Target, a SET domain-containing protein from Emiliania huxleyi: MAWPRSAQGAARRAHALKRALLRHLADETYVKLAPSRVAGVGVVALRDIPSGIDPFRPANAHLCTPEPHVLVTENELDALPALVREHALDFFAPIDDPEDAKRPFRTQSGARVYGIHACGTAVLDASWFVNHSEQPNLELVNYEGSAFNSFRTLRPVRAGEELLHDYARSFPEIHARCVAATRQCKN

Starting design, a 69-residue minibinder: MTLQERKIEAAKKMLEAKARELLEKLQNGEEPRYLVRSPIKGVKHNMEVLGIPFSEEFLRIYEEVFKPH

Backbone model:
């Protein structure tokens, strides 16, 4: 006999998922894709990033499975670091008023509500777009057996700073091809 | 094609496939419209940052997802 879900158990699970999402946004949402000073699109820090951590791993963990939906209020987003809040709002859409679809739903205090998947802003692996530098702040650490490359910051990285790794050290064959293609194809 | 351009083309394929999947979930009743809007907004944002032009198919998906229910 299948075990019926209790309303109390479903509410506890939904609350736990919301808390985990908000913690992820607040504490481990480190980077975004943005225009690069080096080449095309790059990866830019949303917050100060300590030395010795992988700024992509927390978000990439969310790419692996669909999650139940959560509702997040505008007030809960306001508690995030400012650049993270700004980034999150590029991904989150407010829900409509169920009685008037032309208006956004608002709580009694006037706050908008956003209906989102628990994966937050994790849509693709941003590490794909880390650009090359001979003076890197990031290094490739482990790429065996994982769906995602692993990285580690070489020093503290400031909010707004671009993440860069040394392709010649990590991917010497690919780096040589990119240099050759750039010389042939550029202006 | 440069390395950056190859990465963008791969991302484009993933983003377009995600948009189609989200529309299918909406049309099949698997997801309510209000929950499909956020991931579609995220897809659109990534296309904008990556400089990927919106296809006619994507624009139709976006309009369908964001129309009033």
């Amino acid at each position: 006999m299948a075990w019926p879900r209790s309303a109390q158990g479903a509410a506890r699970r939904a609350h736990a998922l919301k808390r985990a999402l908000l913690r992820h946004l607040a504490d481990e949402t480190y980077v975004k894709l943005a225009p690069s000073r080096v080449a095309g699109v790059g990866v830019v820090a949303l917050r100060d990033i300590p030395s010795g951590i992988d700024p992509f791993r927390p978000a990439n963990a969310h790419l692996c499975t669909p999650e139940p939906h959560v509702l997040v209020t505008e007030n809960e987003l306001d508690a995030l670091p400012a650049l993270v809040r700004e980034h999150a709002l590029d991904f989150f859409a407010p829900i409509d008023d169920p009685e008037d679809a032309k208006r956004p739903f608002r709580t009694q205090s006037g706050a908008r509500v956003y209906g989102i998947h628990a994966c937050g802003t994790a849509v693709l692996d941003a590490s794909w777009f880390v650009n090359h530098s001979e003076q890197p702040n990031l290094e490739l650490v482990n790429y065996e057996g994982s769906a995602f490359n692993s990285f580690r910051t070489l020093r503290p990285v400031r909010a707004g700073e671009e993440l860069l790794h040394d392709y010649a050290r990590s991917f010497p064959e690919i780096h040589a091809r990119c240099v050759a293609a750039t010389r042939q194809c550029k202006n | 094609m440069t390395l950056q351009e190859r990465k963008i083309e791969a991302a484009k394929k993933m983003l377009e496939a995600k948009a189609r999947e989200l529309l299918e979930k909406l049309q099949n009743g698997e997801e309510p419209r209000y929950l499909v809007r956020s991931p579609i907004k995220g897809v659109k944002h990534n296309m904008e940052v990556l400089g990927i032009p919106f296809s006619e198919e994507f624009l139709r998906i976006y309009e369908e997802v964001f129309k009033p229910h």

The site includes the target's Leu89 to Ile95 stretch, a strand carrying Gly115 to His117, and hydrophobic residues such as Leu33, Val41, Leu124 and Phe129. The binder meets it mainly through its first two helices. All structures here are computed, and each change in binding reflects how a structure prediction rates the interface, with nothing measured.

Q: The starting design is the initial running best. What does R37K, in its second helix, do?

A: Predicted affinity holds steady. Binder Arg37 only grazes target Ala93, whereas lysine keeps the positive charge and forms a salt bridge with target Asp96. Binder Leu50 meanwhile loses contact with target Leu33, which may offset the gain. Arg37 stays.

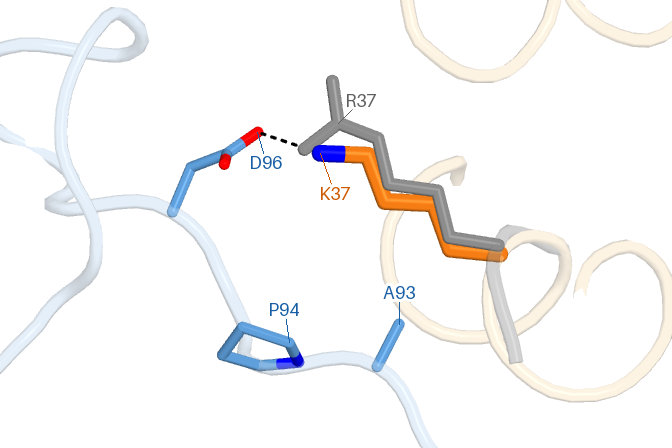
R37K near target Ala93, Pro94 and Asp96, with the old side chain gray, the new one orange and target residues blue. In every panel, a dashed line is a polar contact in that particular model; a bond that most other predictions lack is treated as absent in the text.

Q: How does L15F, in the first helix, fare?

A: It underperforms in silico, so Leu15 is retained. The leucine rests against target Leu124, and phenylalanine reaches target Val123 as well. However, binder Lys7 loses its hydrogen bond to target Tyr167, and binder Asn46 parts from target Leu124. The ring may be nudging the helices out of place.

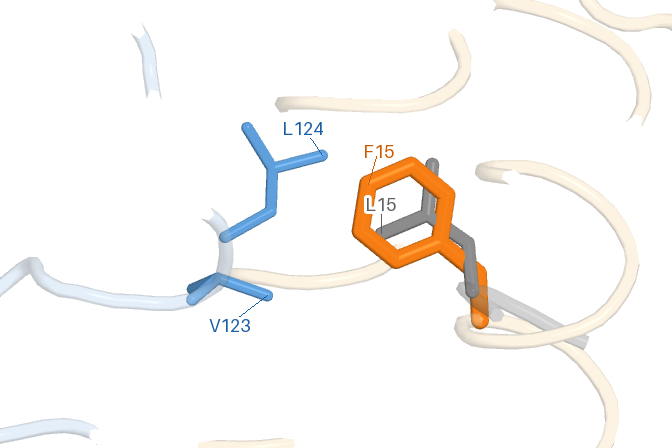
L15F beside target Val123 and Leu124.

Q: What about H69N, at the binder's C-terminus?

A: The predicted effect is neutral, and the mutation is set aside. Binder His69 has no consistent partner, and the smaller asparagine just brushes target Ala101. A contact also appears between binder Leu3 and target Ile174, with no evident benefit.

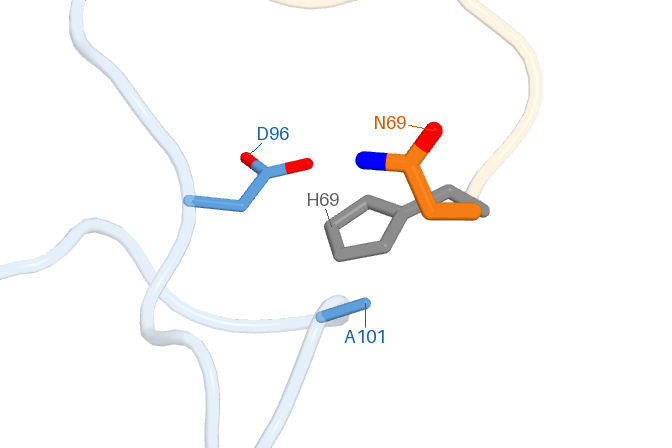
H69N near target Asp96 and Ala101.

Q: What happens with H45F, in the second helix?

A: Predicted affinity decreases. Binder His45 lies against target Asp90 and Phe91. Phenylalanine keeps both and adds target His87, but binder Lys41 loses touch with Asp90. A polar ring probably suits this partly acidic surface better than a purely hydrophobic one. His45 remains.

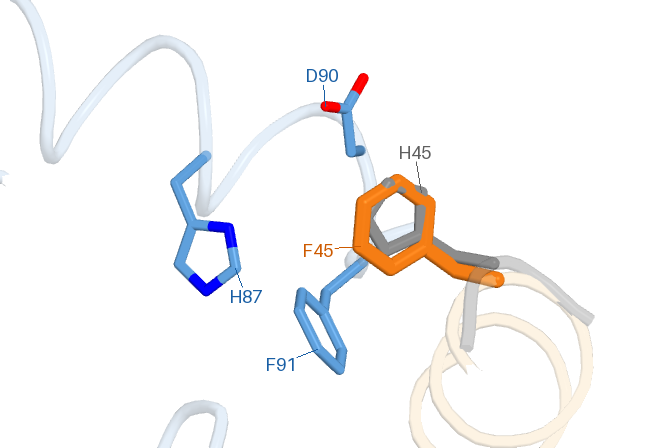
H45F with target His87, Asp90 and Phe91.

Q: One helical turn away, what does K41V do?

A: It is predicted to diminish binding and is dropped. Binder Lys41 hydrogen-bonds to the backbone of target Leu89 and Phe92 while lying along Asp90 to Ala93. Valine, short and without a side-chain donor, retains only target Phe91. Binder Ser38 also loses contact with target Ile116. Both the reach and the amino group of lysine seem useful.

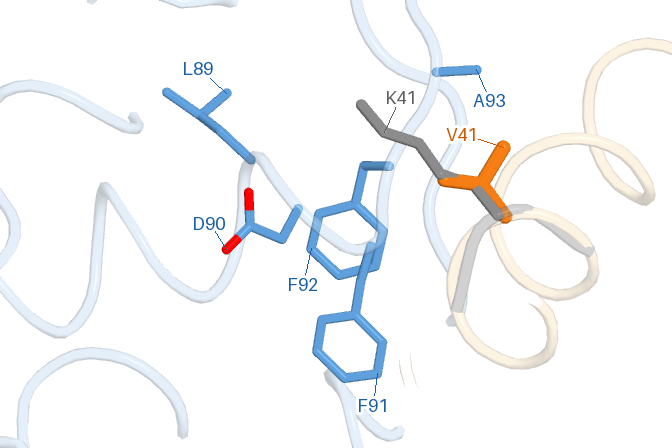
K41V alongside target Leu89 through Ala93.

Q: How does S38L, also in the second helix, compare with the running best?

A: It underperforms by a wide margin in silico. Binder Ser38 nestles against target Phe92 and Ile116 and hydrogen-bonds to the backbone of target Ala93 and Gly115. The variant cannot be placed reliably, so its contacts are unknown, but leucine lacks the hydroxyl and is probably too big for this space. Ser38 is kept.

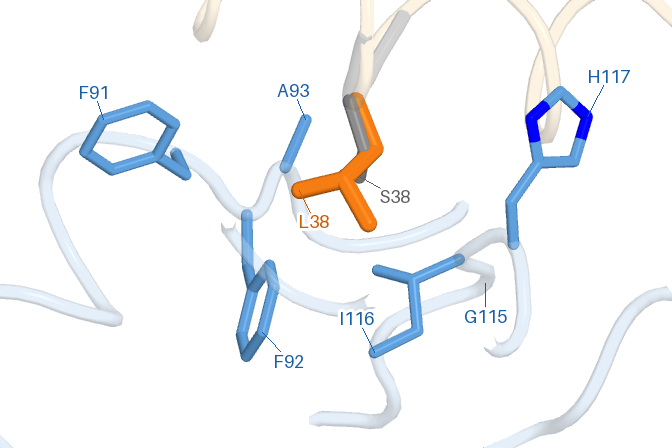
S38L laid onto the earlier design's pose, among target Phe92, Ala93, Gly115 and Ile116.

Q: Back in the first helix, what comes of L15W?

A: Predicted affinity decreases sharply, and Leu15 stays. Where leucine sits against target Leu124, tryptophan yields no trustworthy model of the complex. Together with L15F, this suggests that larger rings are increasingly hard to accommodate here.

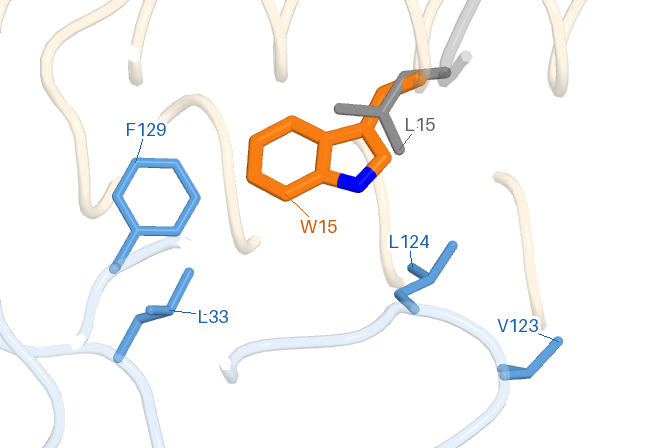
L15W with target Leu33, Val123, Leu124 and Phe129.

Q: What does N46R do in the second helix?

A: It is expected to reduce affinity and is discarded. Binder Asn46 touches target Phe91 and Leu124, while arginine meets target Leu33, Phe91 and Val123, a hydrophobic setting that likely disfavors its charge. Elsewhere, binder Glu31 loses its hydrogen bond to target His69, and binder Leu35 and Leu50 separate from target Gly115 and Leu33, respectively.

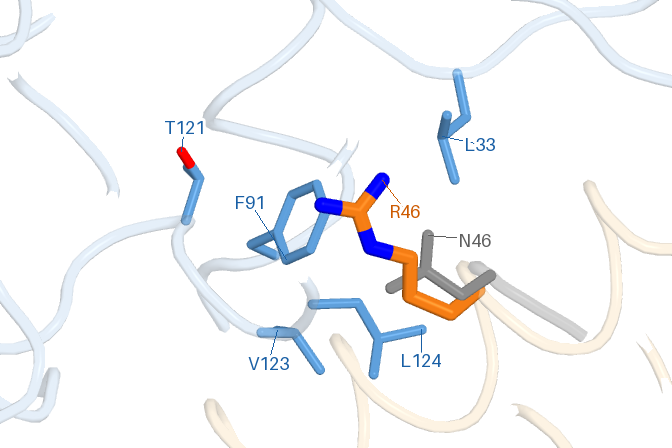
N46R among target Leu33, Phe91, Val123 and Leu124.

Q: And N46L, at the same position?

A: This step is predicted to boost binding. Leucine keeps asparagine's contacts with target Phe91 and Leu124 and adds Val123, although binder Leu50 loses target Leu33. Replacing an amide with a hydrocarbon of similar size plausibly matches this nonpolar patch without crowding it. N46L joins the running best.

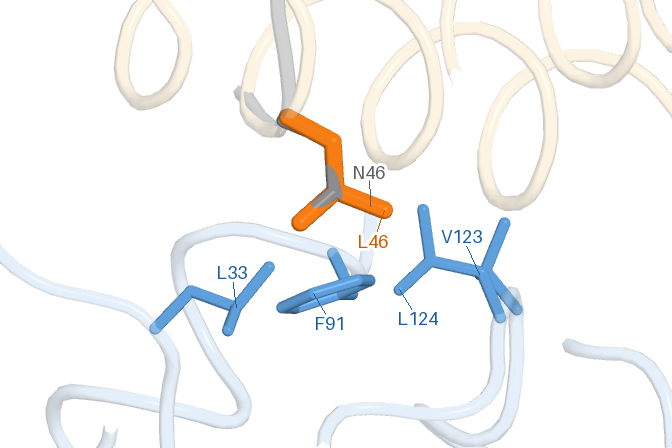
N46L among target Leu33, Phe91, Val123 and Leu124.

Q: With binder Leu46 in place, what is the effect of R33E, early in the second helix?

A: The predicted effect is negative, so Arg33 remains. The arginine forms a salt bridge with target Glu99, whereas glutamate finds no lasting partner and may be repelled by that acidic loop. Binder Gln4 and His69 also lose their respective contacts with target Gly40 and Glu99.

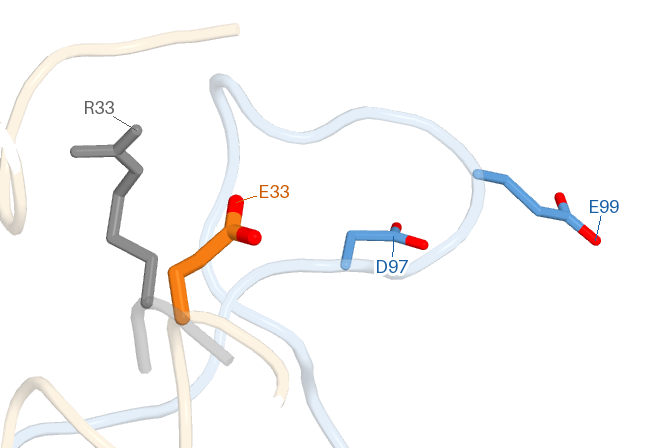
R33E near target Asp97 and Glu99.

Q: What does H69V change at the binder's tail?

A: Predicted binding is about the same, and the running best stands. Binder His69 now leans on target Glu99, while valine only skims target Asp100. Binder Leu3 again picks up target Ile174 without apparent advantage.

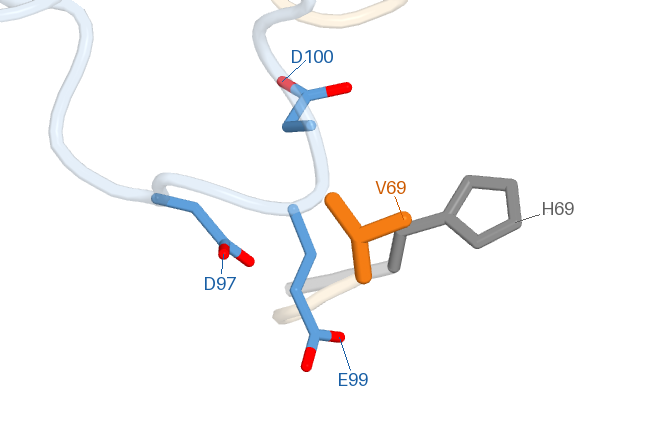
H69V near target Asp97, Glu99 and Asp100.

Q: How does H45D fare in the second helix?

A: It is expected to reduce affinity greatly and is not adopted. Histidine sits against target Asp90 and Phe91, but with aspartate no dependable arrangement emerges. A likely cause is repulsion from Asp90, compounded by the loss of a ring against Phe91, which the milder H45F preserves.

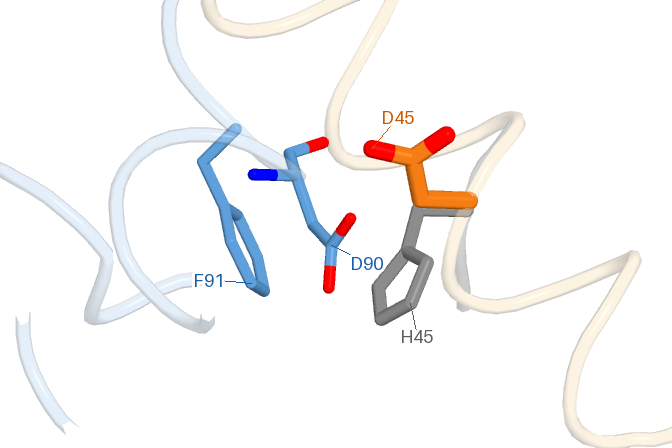
H45D laid onto the earlier design's pose, beside target Asp90 and Phe91.

Q: What follows from H69Y in the binder?

A: It performs on a par with the running best in silico, so histidine stays. Tyrosine trades the contact with target Glu99 for a glancing one with target Ala101, and binder Gln4 loses target Gly40. With amide, branched and aromatic replacements all neutral, this terminal side chain appears to matter little.

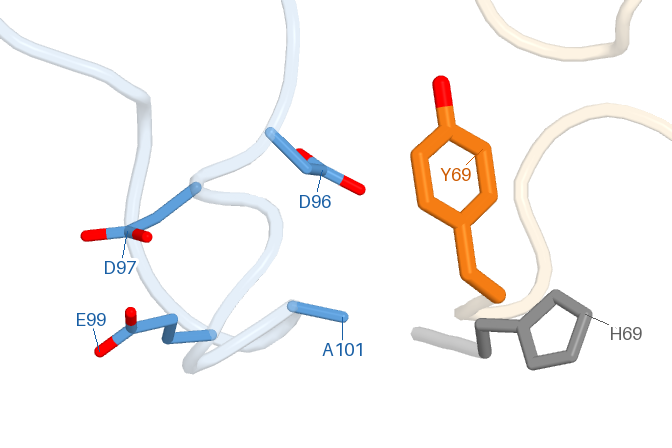
H69Y near target Asp96, Asp97, Glu99 and Ala101.

Q: What about V49D, late in the second helix?

A: The predicted effect is strongly negative, and Val49 is retained. Valine makes a hydrophobic contact with target Leu33, while the aspartate variant has no credible bound position. Burying a carboxylate against leucine would presumably strip away its water with nothing in return.

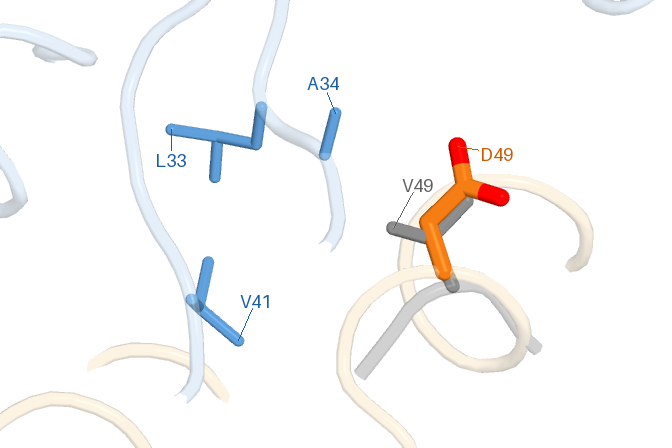
V49D with target Leu33, Ala34 and Val41.

Q: What does L35M do near the start of that helix?

A: Predicted affinity increases, and the mutation is carried forward. Binder Leu35 contacts target His69 and Gly115. Methionine holds both and extends to target Ile116 and His117. Its longer, unbranched side chain probably follows the strand's surface more closely.

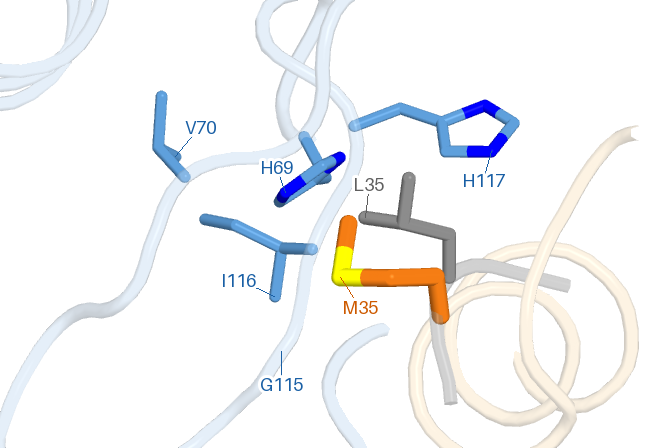
L35M beside target His69, Gly115, Ile116 and His117.

The overall best design carries N46L and L35M and far outperforms the start in silico: MTLQERKIEAAKKMLEAKARELLEKLQNGEEPRYMVRSPIKGVKHLMEVLGIPFSEEFLRIYEEVFKPH

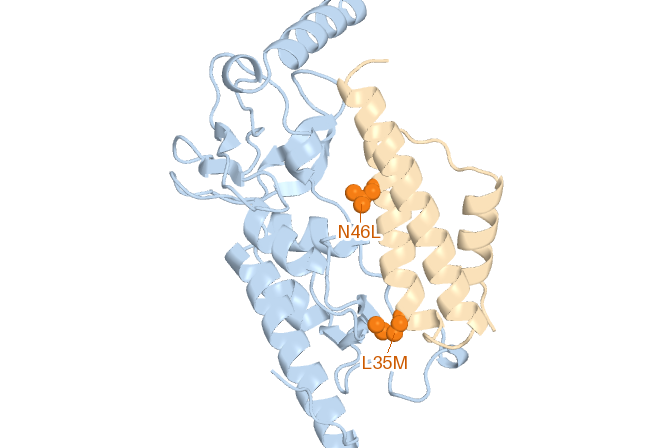
The final complex, with the target pale blue, the binder pale orange, and the L35M and N46L side chains as orange spheres.

Against this target, the predictions favor a second helix that combines backbone hydrogen bonds with fitted hydrophobic contacts. On the binder, that means a small hydroxyl at Ser38, a long donor at Lys41, a polar ring at His45, flexible Met35, and aliphatic Leu46 and Val49. Arg33 is preferred to an acid near the target's acidic loop. In the first helix, Leu15 suits its space, while Gln4 and Lys7, both untested, hydrogen-bond to the backbone of target Val41 and Trp128.

The predictions argue against large aromatic rings at binder position 15, bulk at 38, a short nonpolar side chain at 41, phenylalanine at 45, arginine at 46, and negative charge at 33, 45 or 49.